# A nanobody against the helices and loops of YhcF

How does a binder hold on to a greasy patch with charges around its rim? Burying hydrocarbon pays when the shapes match, while each polar group that gives up water needs a partner in return. That is the problem at this site on YhcF, a GntR-family transcriptional regulator from Cellulomonas sp. SLBN-39. Every structure and binding outcome we discuss is a computational prediction, not a measurement.

Here is the target: MPVYEQIRGQVAGLVQIGVLRGGERLPSVRALASDLGVAVNTVARAYQELQAGGYVVTSRRGGTQVVGSPPTHDLGPVREAAAVLARRARDLGVDADSVHAFVAEAIRLEEAADGS

And here is the starting nanobody: QVQLVESGGGLVQAGGSLRLSCAASGFSIAINLLRWYRQAPGKEREWVAAIVGLTGRTYYADSVKGRFTISRDNAKNTVYLQMNSLKPEDTAVYYCNVLSFPSAYYYYDYWGQGTQVTVSA

The predicted pose of the binder on its target:
Amino acid sequence: MPVYEQIRGQVAGLVQIGVLRGGERLPSVRALASDLGVAVNTVARAYQELQAGGYVVTSRRGGTQVVGSPPTHDLGPVREAAAVLARRARDLGVDADSVHAFVAEAIRLEEAADGS
Amino acid sequence: QVQLVESGGGLVQAGGSLRLSCAASGFSIAINLLRWYRQAPGKEREWVAAIVGLTGRTYYADSVKGRFTISRDNAKNTVYLQMNSLKPEDTAVYYCNVLSFPSAYYYYDYWGQGTQVTVSA
Repeated sequence: MPVYEQIRGQVAGLVQIGVLRGGERLPSVRALASDLGVAVNTVARAYQELQAGGYVVTSRRGGTQVVGSPPTHDLGPVREAAAVLARRARDLGVDADSVHAFVAEAIRLEEAADGS
Repeated sequence: QVQLVESGGGLVQAGGSLRLSCAASGFSIAINLLRWYRQAPGKEREWVAAIVGLTGRTYYADSVKGRFTISRDNAKNTVYLQMNSLKPEDTAVYYCNVLSFPSAYYYYDYWGQGTQVTVSA
């Protein structure tokens, strides 16, 4: 996985669970690149992807910050669905490897149905 | 290849201080959520403190607020827990933890091996 994708995914995940809150300022591209030991363009690309995904906004004077109402996910419904799946698997004697395969296929089918 | 190695634990008298370190390798703390947990004998593991590597924002459990300070040094890829005014009830194995997002849909916890802190009356 490319380094910029790792940066993007990690920051987006922190926004999604509410650890990074709306209006919170991110470090400059140069500061983060120095901290990570990567090229400035690698961080710049990650920040561009985060803005395209609706997580952050960049301005000339304000730098980069989490948008006021970022996409966040209440993971409770997903956790509840996973608990139901686990109970059904136990009741039917389905092993964990089969459960993981079922989930992976379901995700593939959902991504195909989205037309994305 | 993600590794978290805690150090700095030991025996200390009540009222004393210790500084724990968590040296991270295989990932950068600068974009991760780093946490300290502790587990006393016969008890469940409990959260103690967290620091957002990206922003430096910190969070604390009520039981340690005002006594413990979490910090980090991104250049050394290391997280610290300064523990002051220690009480016997702070006796526990202290664990460093990182929350990693390998995809947009889920996350993993990675744990260190722990360091023992013992606070004598």

Numbering runs sequentially along each chain, with no antibody scheme. Every change is made in the nanobody, and each design is built on and compared with the incumbent, the best so far.

At the outset, Leu54 in the binder's CDR2 loop sits in a pocket formed by target Val11, Leu20, Leu26, Pro27 and Leu32. CDR1 and CDR3 both reach target Gln10, while binder Arg57 forms a salt bridge with target Glu24.

## The CDR2 pocket and the loops around Gln10

We begin by changing Leu54 to Trp and, in CDR3, Leu99 to His. The modelled interface deteriorates sharply. The leucines supplied the pocket packing and a backbone hydrogen bond to target Gln10, respectively, and now no reliable pose emerges. Tryptophan may be too bulky, but we cannot separate the two changes.

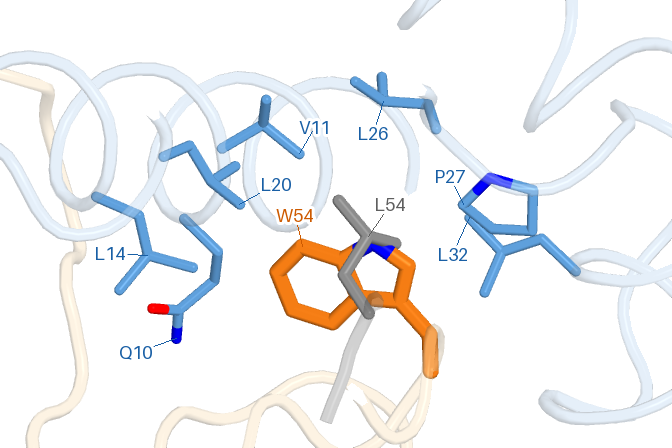
Leu54 to Trp near target Val11, Leu20, Leu26, Pro27 and Leu32, with the old side chain gray, the new one orange and target residues blue. Only one of the repeated predictions is pictured each time, with dashes for its possible hydrogen bonds; some don't hold up in repeat predictions, and the text doesn't count them.

Next, Asn32 to Tyr in CDR1 comes with Phe101 to Tyr in CDR3. Predicted binding is about the same. Tyr32 still lies against target Gln10, without asparagine's hydrogen bond. Tyr101 keeps the backbone bond to Gln10 and most of the packing, though it loses target Leu14. The incumbent stays.

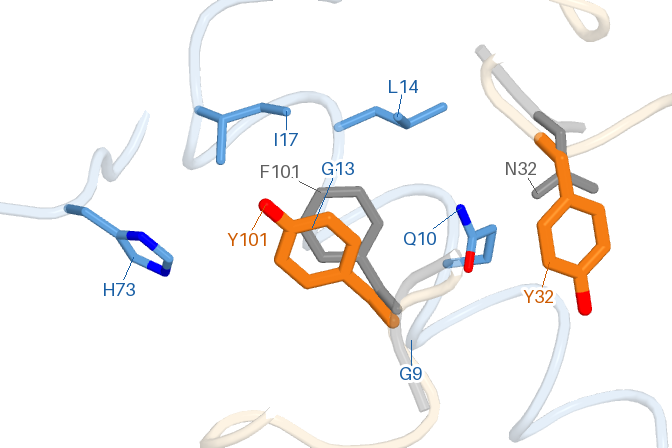
Phe101 to Tyr and Asn32 to Tyr, with target Gln10, Gly13, Leu14 and Ile17.

Now take Ser28 to Gly in CDR1, together with Leu54 to Tyr. This design is predicted to bind far more weakly, and it cannot be placed with confidence. Serine only grazed target Asp35 and Leu36, so suspicion falls on a large, hydroxyl-bearing ring in the pocket, although glycine could also loosen CDR1.

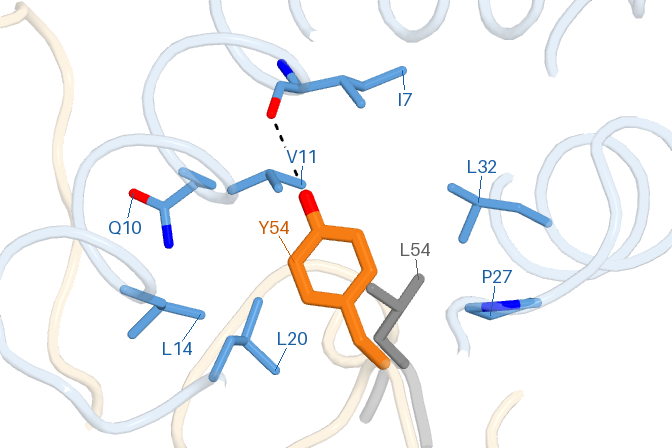
Leu54 to Tyr among target Val11, Leu20, Pro27 and Leu32.

What about Leu54 to Asn, alone? It brings a large predicted loss, again without a dependable pose. Asparagine is close to leucine in size, which points us toward polarity: its amide would shed water and find mostly hydrocarbon in exchange.

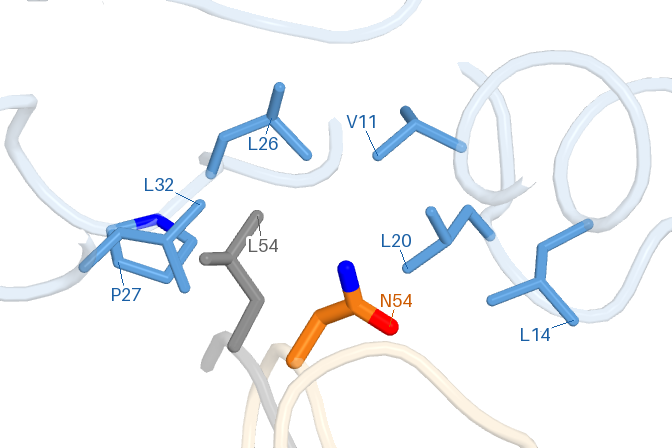
Leu54 to Asn, with target Val11, Leu20, Leu26, Pro27 and Leu32.

Nearby in CDR2, we change Val52 to Arg. This is predicted to impair binding severely. Valine rests against target Val19, whereas the arginine design finds no convincing arrangement. A long, charged side chain may crowd that spot, and target Arg21 could repel it.

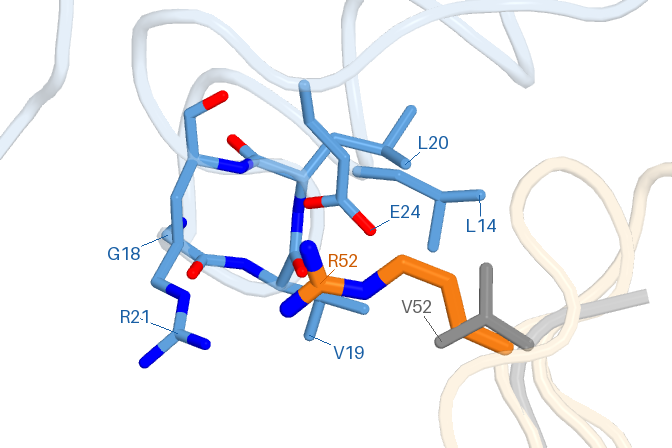
Val52 to Arg near target Val19, Arg21 and Glu24, with the variant laid onto the earlier design's pose.

Back in the pocket, we try Leu54 to His. By the score it is far inferior, and leucine's packing gives way to an uncertain pose. A flat, polar ring is plausibly a poor match for these aliphatic walls.

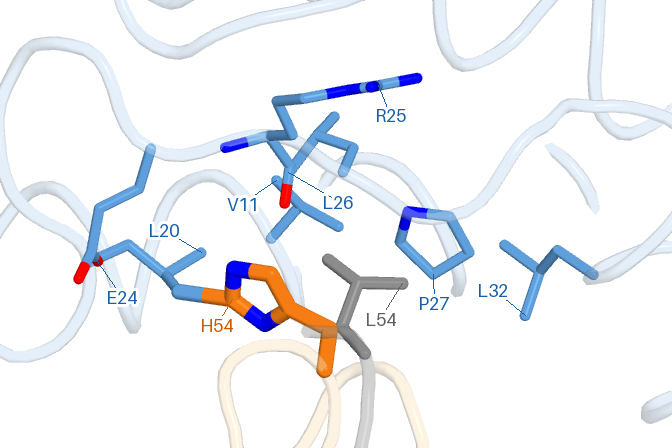
Leu54 to His, with target Val11, Leu20, Leu26, Pro27 and Leu32.

Then comes Leu54 to Phe, paired with Asn32 to Gln. The result is a clear predicted loss. Gln32 preserves the hydrogen bond to target Gln10 but not the packing. Phe54 does occupy the pocket, trading target Leu32 for Leu14. Binder Ala30 picks up target Leu36, while binder Val52 leaves target Val19. Perhaps a nonpolar ring fits only by disturbing its neighbours, though either change could be responsible.

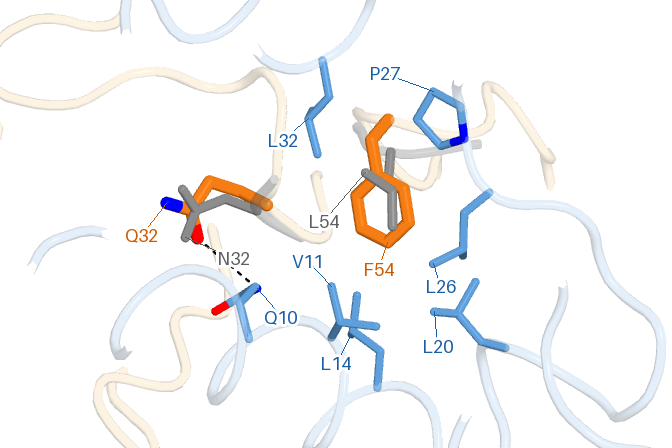
Leu54 to Phe and Asn32 to Gln, with target Gln10, Val11, Leu14, Leu20 and Leu32.

## The edges of the interface

In CDR3, we shorten Leu99 to Ala. Predicted binding is essentially unchanged. The backbone hydrogen bond to target Gln10 fades to a passing touch, while binder Arg57 gains packing against target Arg21. The leucine side chain seems dispensable, but the starting design remains the incumbent.

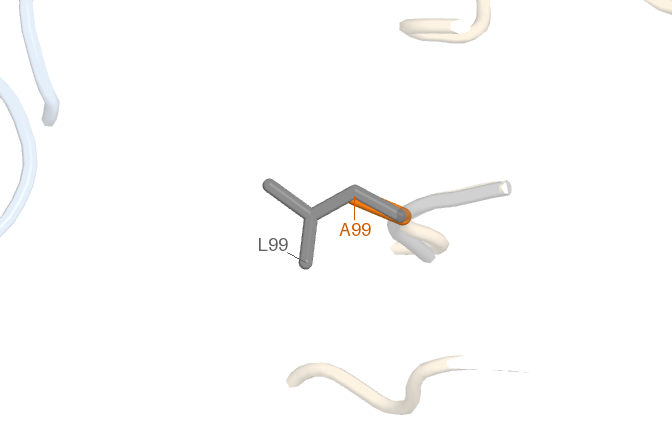
Leu99 to Ala, with the old binder laid onto the new pose and no target residue close enough to be drawn.

At the end of CDR2, we change Tyr59 to Gln. The modelled interface improves. Tyrosine only brushed target Val19 and Arg21, and glutamine brushes just Arg21. But look at the neighbour: binder Arg57 now makes a hydrogen bond to the backbone of target Val19. Removing the ring may give that arginine room to settle. Gln59 carries forward in the new incumbent.

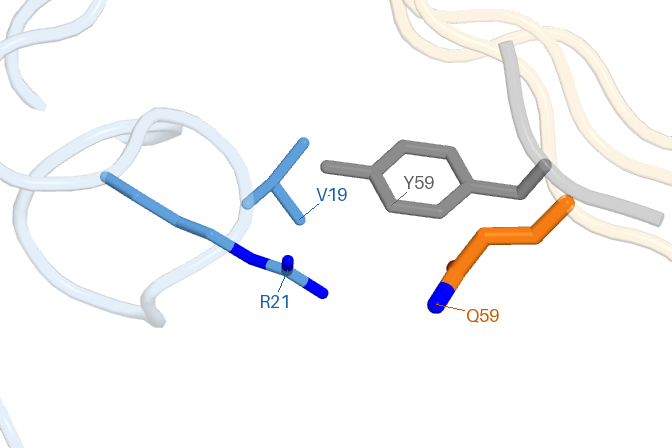
Tyr59 to Gln beside target Val19 and Arg21.

## The pocket and the CDR1 face

On this background, we make Leu54 to Trp by itself. It is predicted to bind much more weakly, with no trustworthy pose to replace leucine's fit. Here tryptophan alone is enough to cause the loss, consistent with a pocket that cannot accommodate its fused rings.

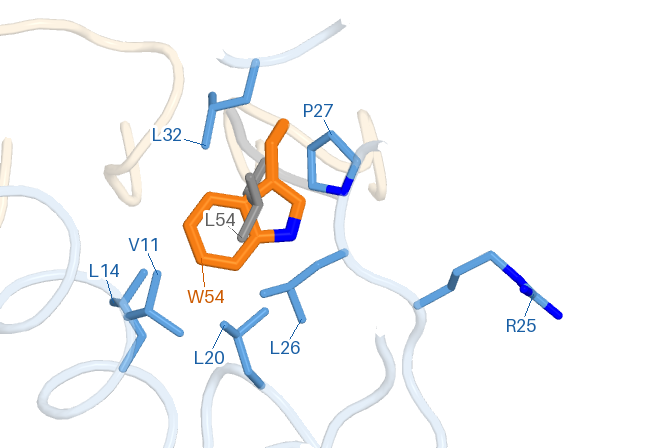
Leu54 to Trp, with target Val11, Leu14, Leu20, Leu26, Pro27 and Leu32.

Now we go smaller, with Leu54 to Ala, alongside Tyr106 to Ile in CDR3. The modelled interface deteriorates badly. Alanine retains only target Pro27, and binder Val52 loses target Val19, although binder Ala30 gains target Asp35. Tyr106 had no lasting contact, and isoleucine merely skims target Ile107. An underfilled pocket is the likelier explanation, even though the changes come together.

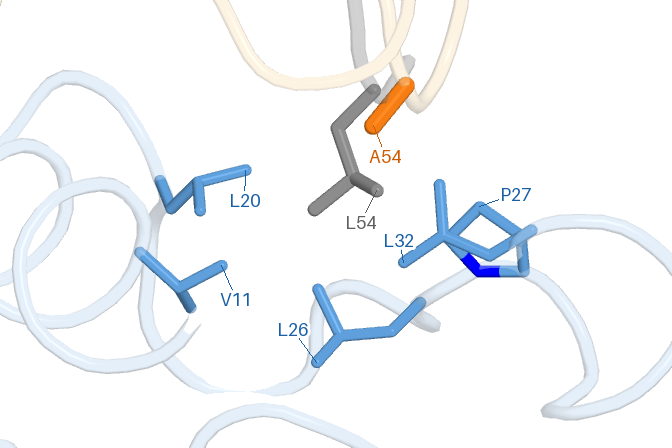
Leu54 to Ala among target Val11, Leu20, Leu26, Pro27 and Leu32.

In CDR1, we swap isomers, Ile31 to Leu. The score rates the two designs about equal. Leucine keeps the packing on target Ile7, Leu32 and Leu36 but lets go of Gln10, as does the backbone hydrogen bond from binder Leu99. Either branching pattern seems able to cover this nonpolar surface, and the incumbent keeps Ile31.

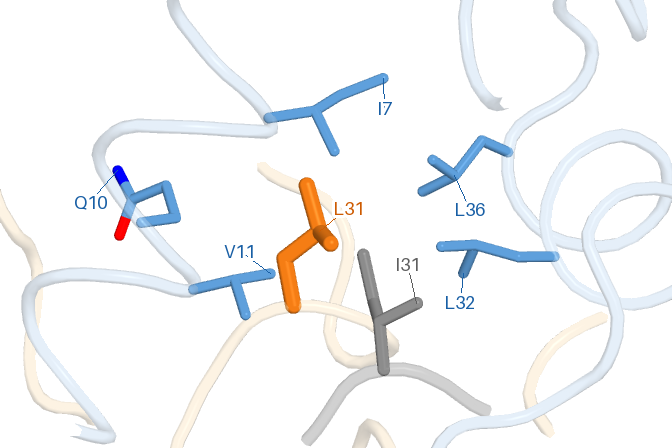
Ile31 to Leu, with target Ile7, Gln10, Leu32 and Leu36.

Our next design combines Ser28 to Phe in CDR1 with Thr55 to Val in CDR2. Together they are predicted to improve binding. Where serine hardly reached the target, phenylalanine lies against its Leu36. Valine gives up threonine's hydrogen bond to target Glu24, yet stays against that residue and adds target Leu20. Both changes plausibly bury more hydrocarbon, and we cannot divide the credit. Both enter the incumbent.

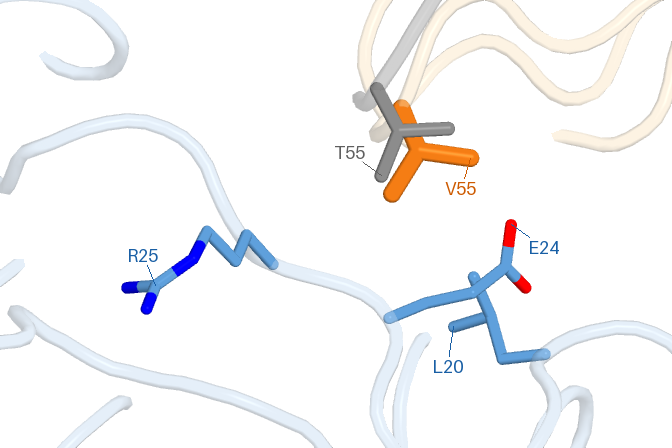
Thr55 to Val beside target Leu20, Glu24 and Arg25.

We now pair Ile31 to Leu with Tyr107 to Lys in CDR3. This design is superior by the score, and the pose shifts. Leu31 keeps target Ile7 and Gln10 but loses Leu32 and Leu36. Tyr107 was only glancing off target Arg79, and lysine has no stable partner. Binder Asn32 also loses its packing on target Gln10, binder Val52 its packing on target Leu20, and binder Asn74 its hydrogen bond to target Asp35.

These contacts do not explain the gain. Leu31 was neutral earlier, but on a different background, so we cannot simply credit the lysine. Both changes carry forward.

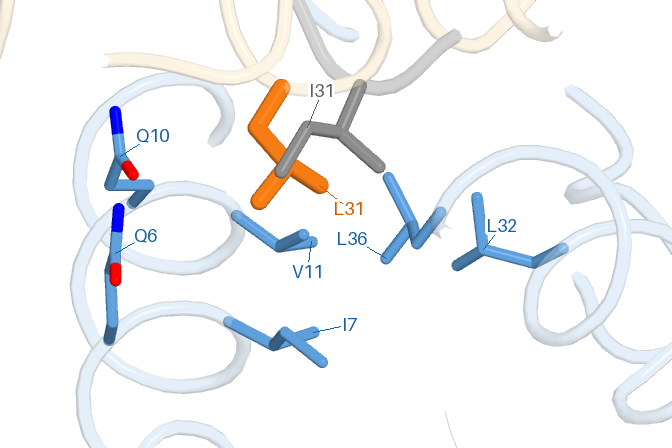
Ile31 to Leu, with target Gln6, Ile7, Gln10, Leu32 and Leu36.

## The rim at Leu36 and Glu24

Staying in CDR1, we change Phe28 to Ile. The design is predicted to bind more weakly. Both side chains touch target Leu36, but the pose moves with isoleucine. A broad ring may support this arrangement better than a compact branched chain, though the contacts alone do not settle it.

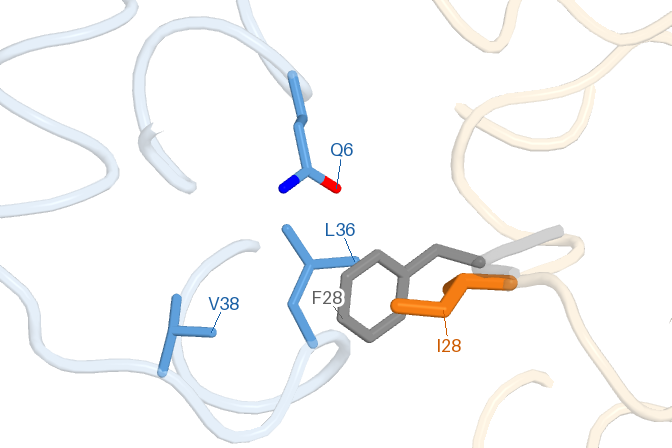
Phe28 to Ile near target Gln6, Leu36 and Val38.

And Phe28 to Tyr? There is no appreciable predicted gain or loss. The ring still lies on target Leu36, and the added hydroxyl appears to be tolerated. That fits a preference for an aromatic here, and Phe28 stays.

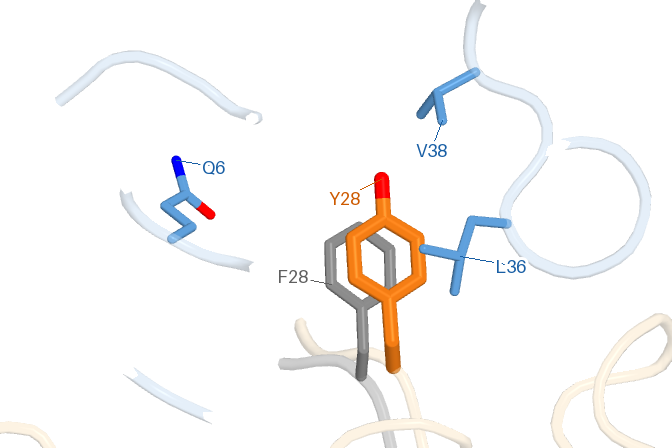
Phe28 to Tyr near target Gln6, Leu36 and Val38.

Consider Val55 to Asp in CDR2, with Ala104 to Ser in CDR3. The predicted loss is large. Valine packed against target Leu20, whereas aspartate puts a negative charge near target Glu24. Serine loses alanine's faint touch on target Gln16 and His73.

The pose shifts, and binder Leu31 regains target Leu32 and Leu36, while binder Asn74 bonds again to target Asp35. However, binder Leu54 slips off target Val11 and Leu26, and binder Arg57 off target Arg21. Repulsion beside the pocket is a plausible cause, though Asp55 is not tested alone.

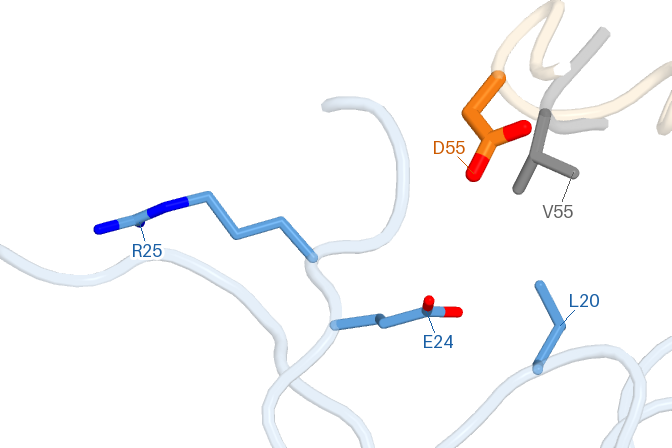
Val55 to Asp beside target Leu20, Glu24 and Arg25.

Now we change Arg57 to Tyr in CDR2 and Phe101 to Asn in CDR3. The pair is predicted to impair binding greatly. Arginine supplied the salt bridge to target Glu24, the bond to the Val19 backbone and packing on Arg21, whereas tyrosine simply leans on Glu24. Asparagine abandons phenylalanine's patch on target Leu14 and Ile17. The pose moves, and binder Pro102 meets target Gly13, apparently little compensation. Either change could account for much of the loss.

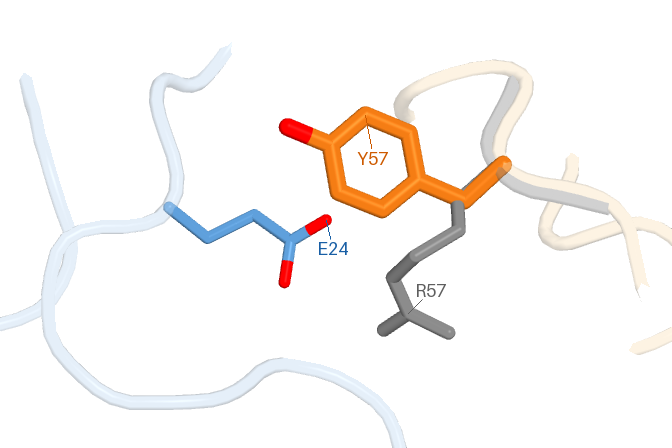
Arg57 to Tyr beside target Glu24, with the old binder laid onto the new pose.

## What this target asks of a binder

The best design overall carries Ser28 to Phe, Ile31 to Leu, Thr55 to Val, Tyr59 to Gln and Tyr107 to Lys. It is far superior to the start by the score, and its interface is modelled with confidence.

Its sequence is: QVQLVESGGGLVQAGGSLRLSCAASGFFIALNLLRWYRQAPGKEREWVAAIVGLVGRTQYADSVKGRFTISRDNAKNTVYLQMNSLKPEDTAVYYCNVLSFPSAYYKYDYWGQGTQVTVSA

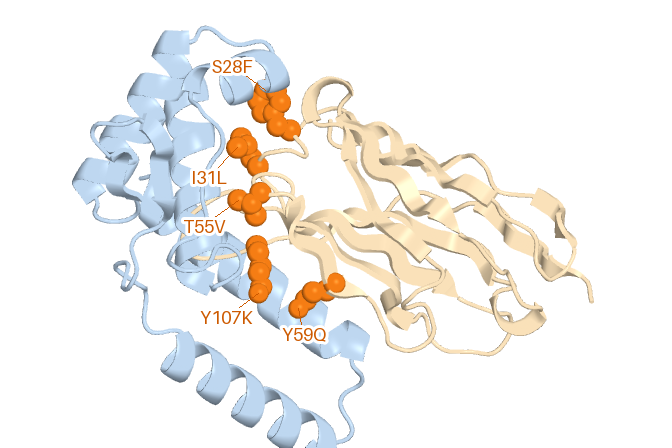
The whole final complex, with the target pale blue, the binder pale orange and side chains that differ from the start as orange spheres.

Above all, the predictions favor leucine at binder position 54, filling the pocket of target Val11, Leu20, Leu26, Pro27 and Leu32. Every design with something smaller, more polar or aromatic there fares worse. Around it, they favor valines at 52 and 55, against target Val19 and Leu20. Arg57 pairs with target Glu24 and bonds to the Val19 backbone, with glutamine preferred to tyrosine at nearby binder position 59.

In CDR1, they favor an aromatic at 28 over target Leu36 and a branched hydrocarbon at 31 against target Ile7. In CDR3, they favor keeping a ring at 101 by target Ile17. The final model also places binder Tyr105 on target His73, binder Tyr106 on target Ile107 and Glu111, and binder Tyr108 in a hydrogen bond with Glu111, though no design isolates their contributions.

The predictions argue against arginine at binder position 52 and, less directly, against an acid at 55 or giving up Arg57 and Phe101 together. What they favor is a closely fitted nonpolar centre, with polar groups at the rim where partners are within reach.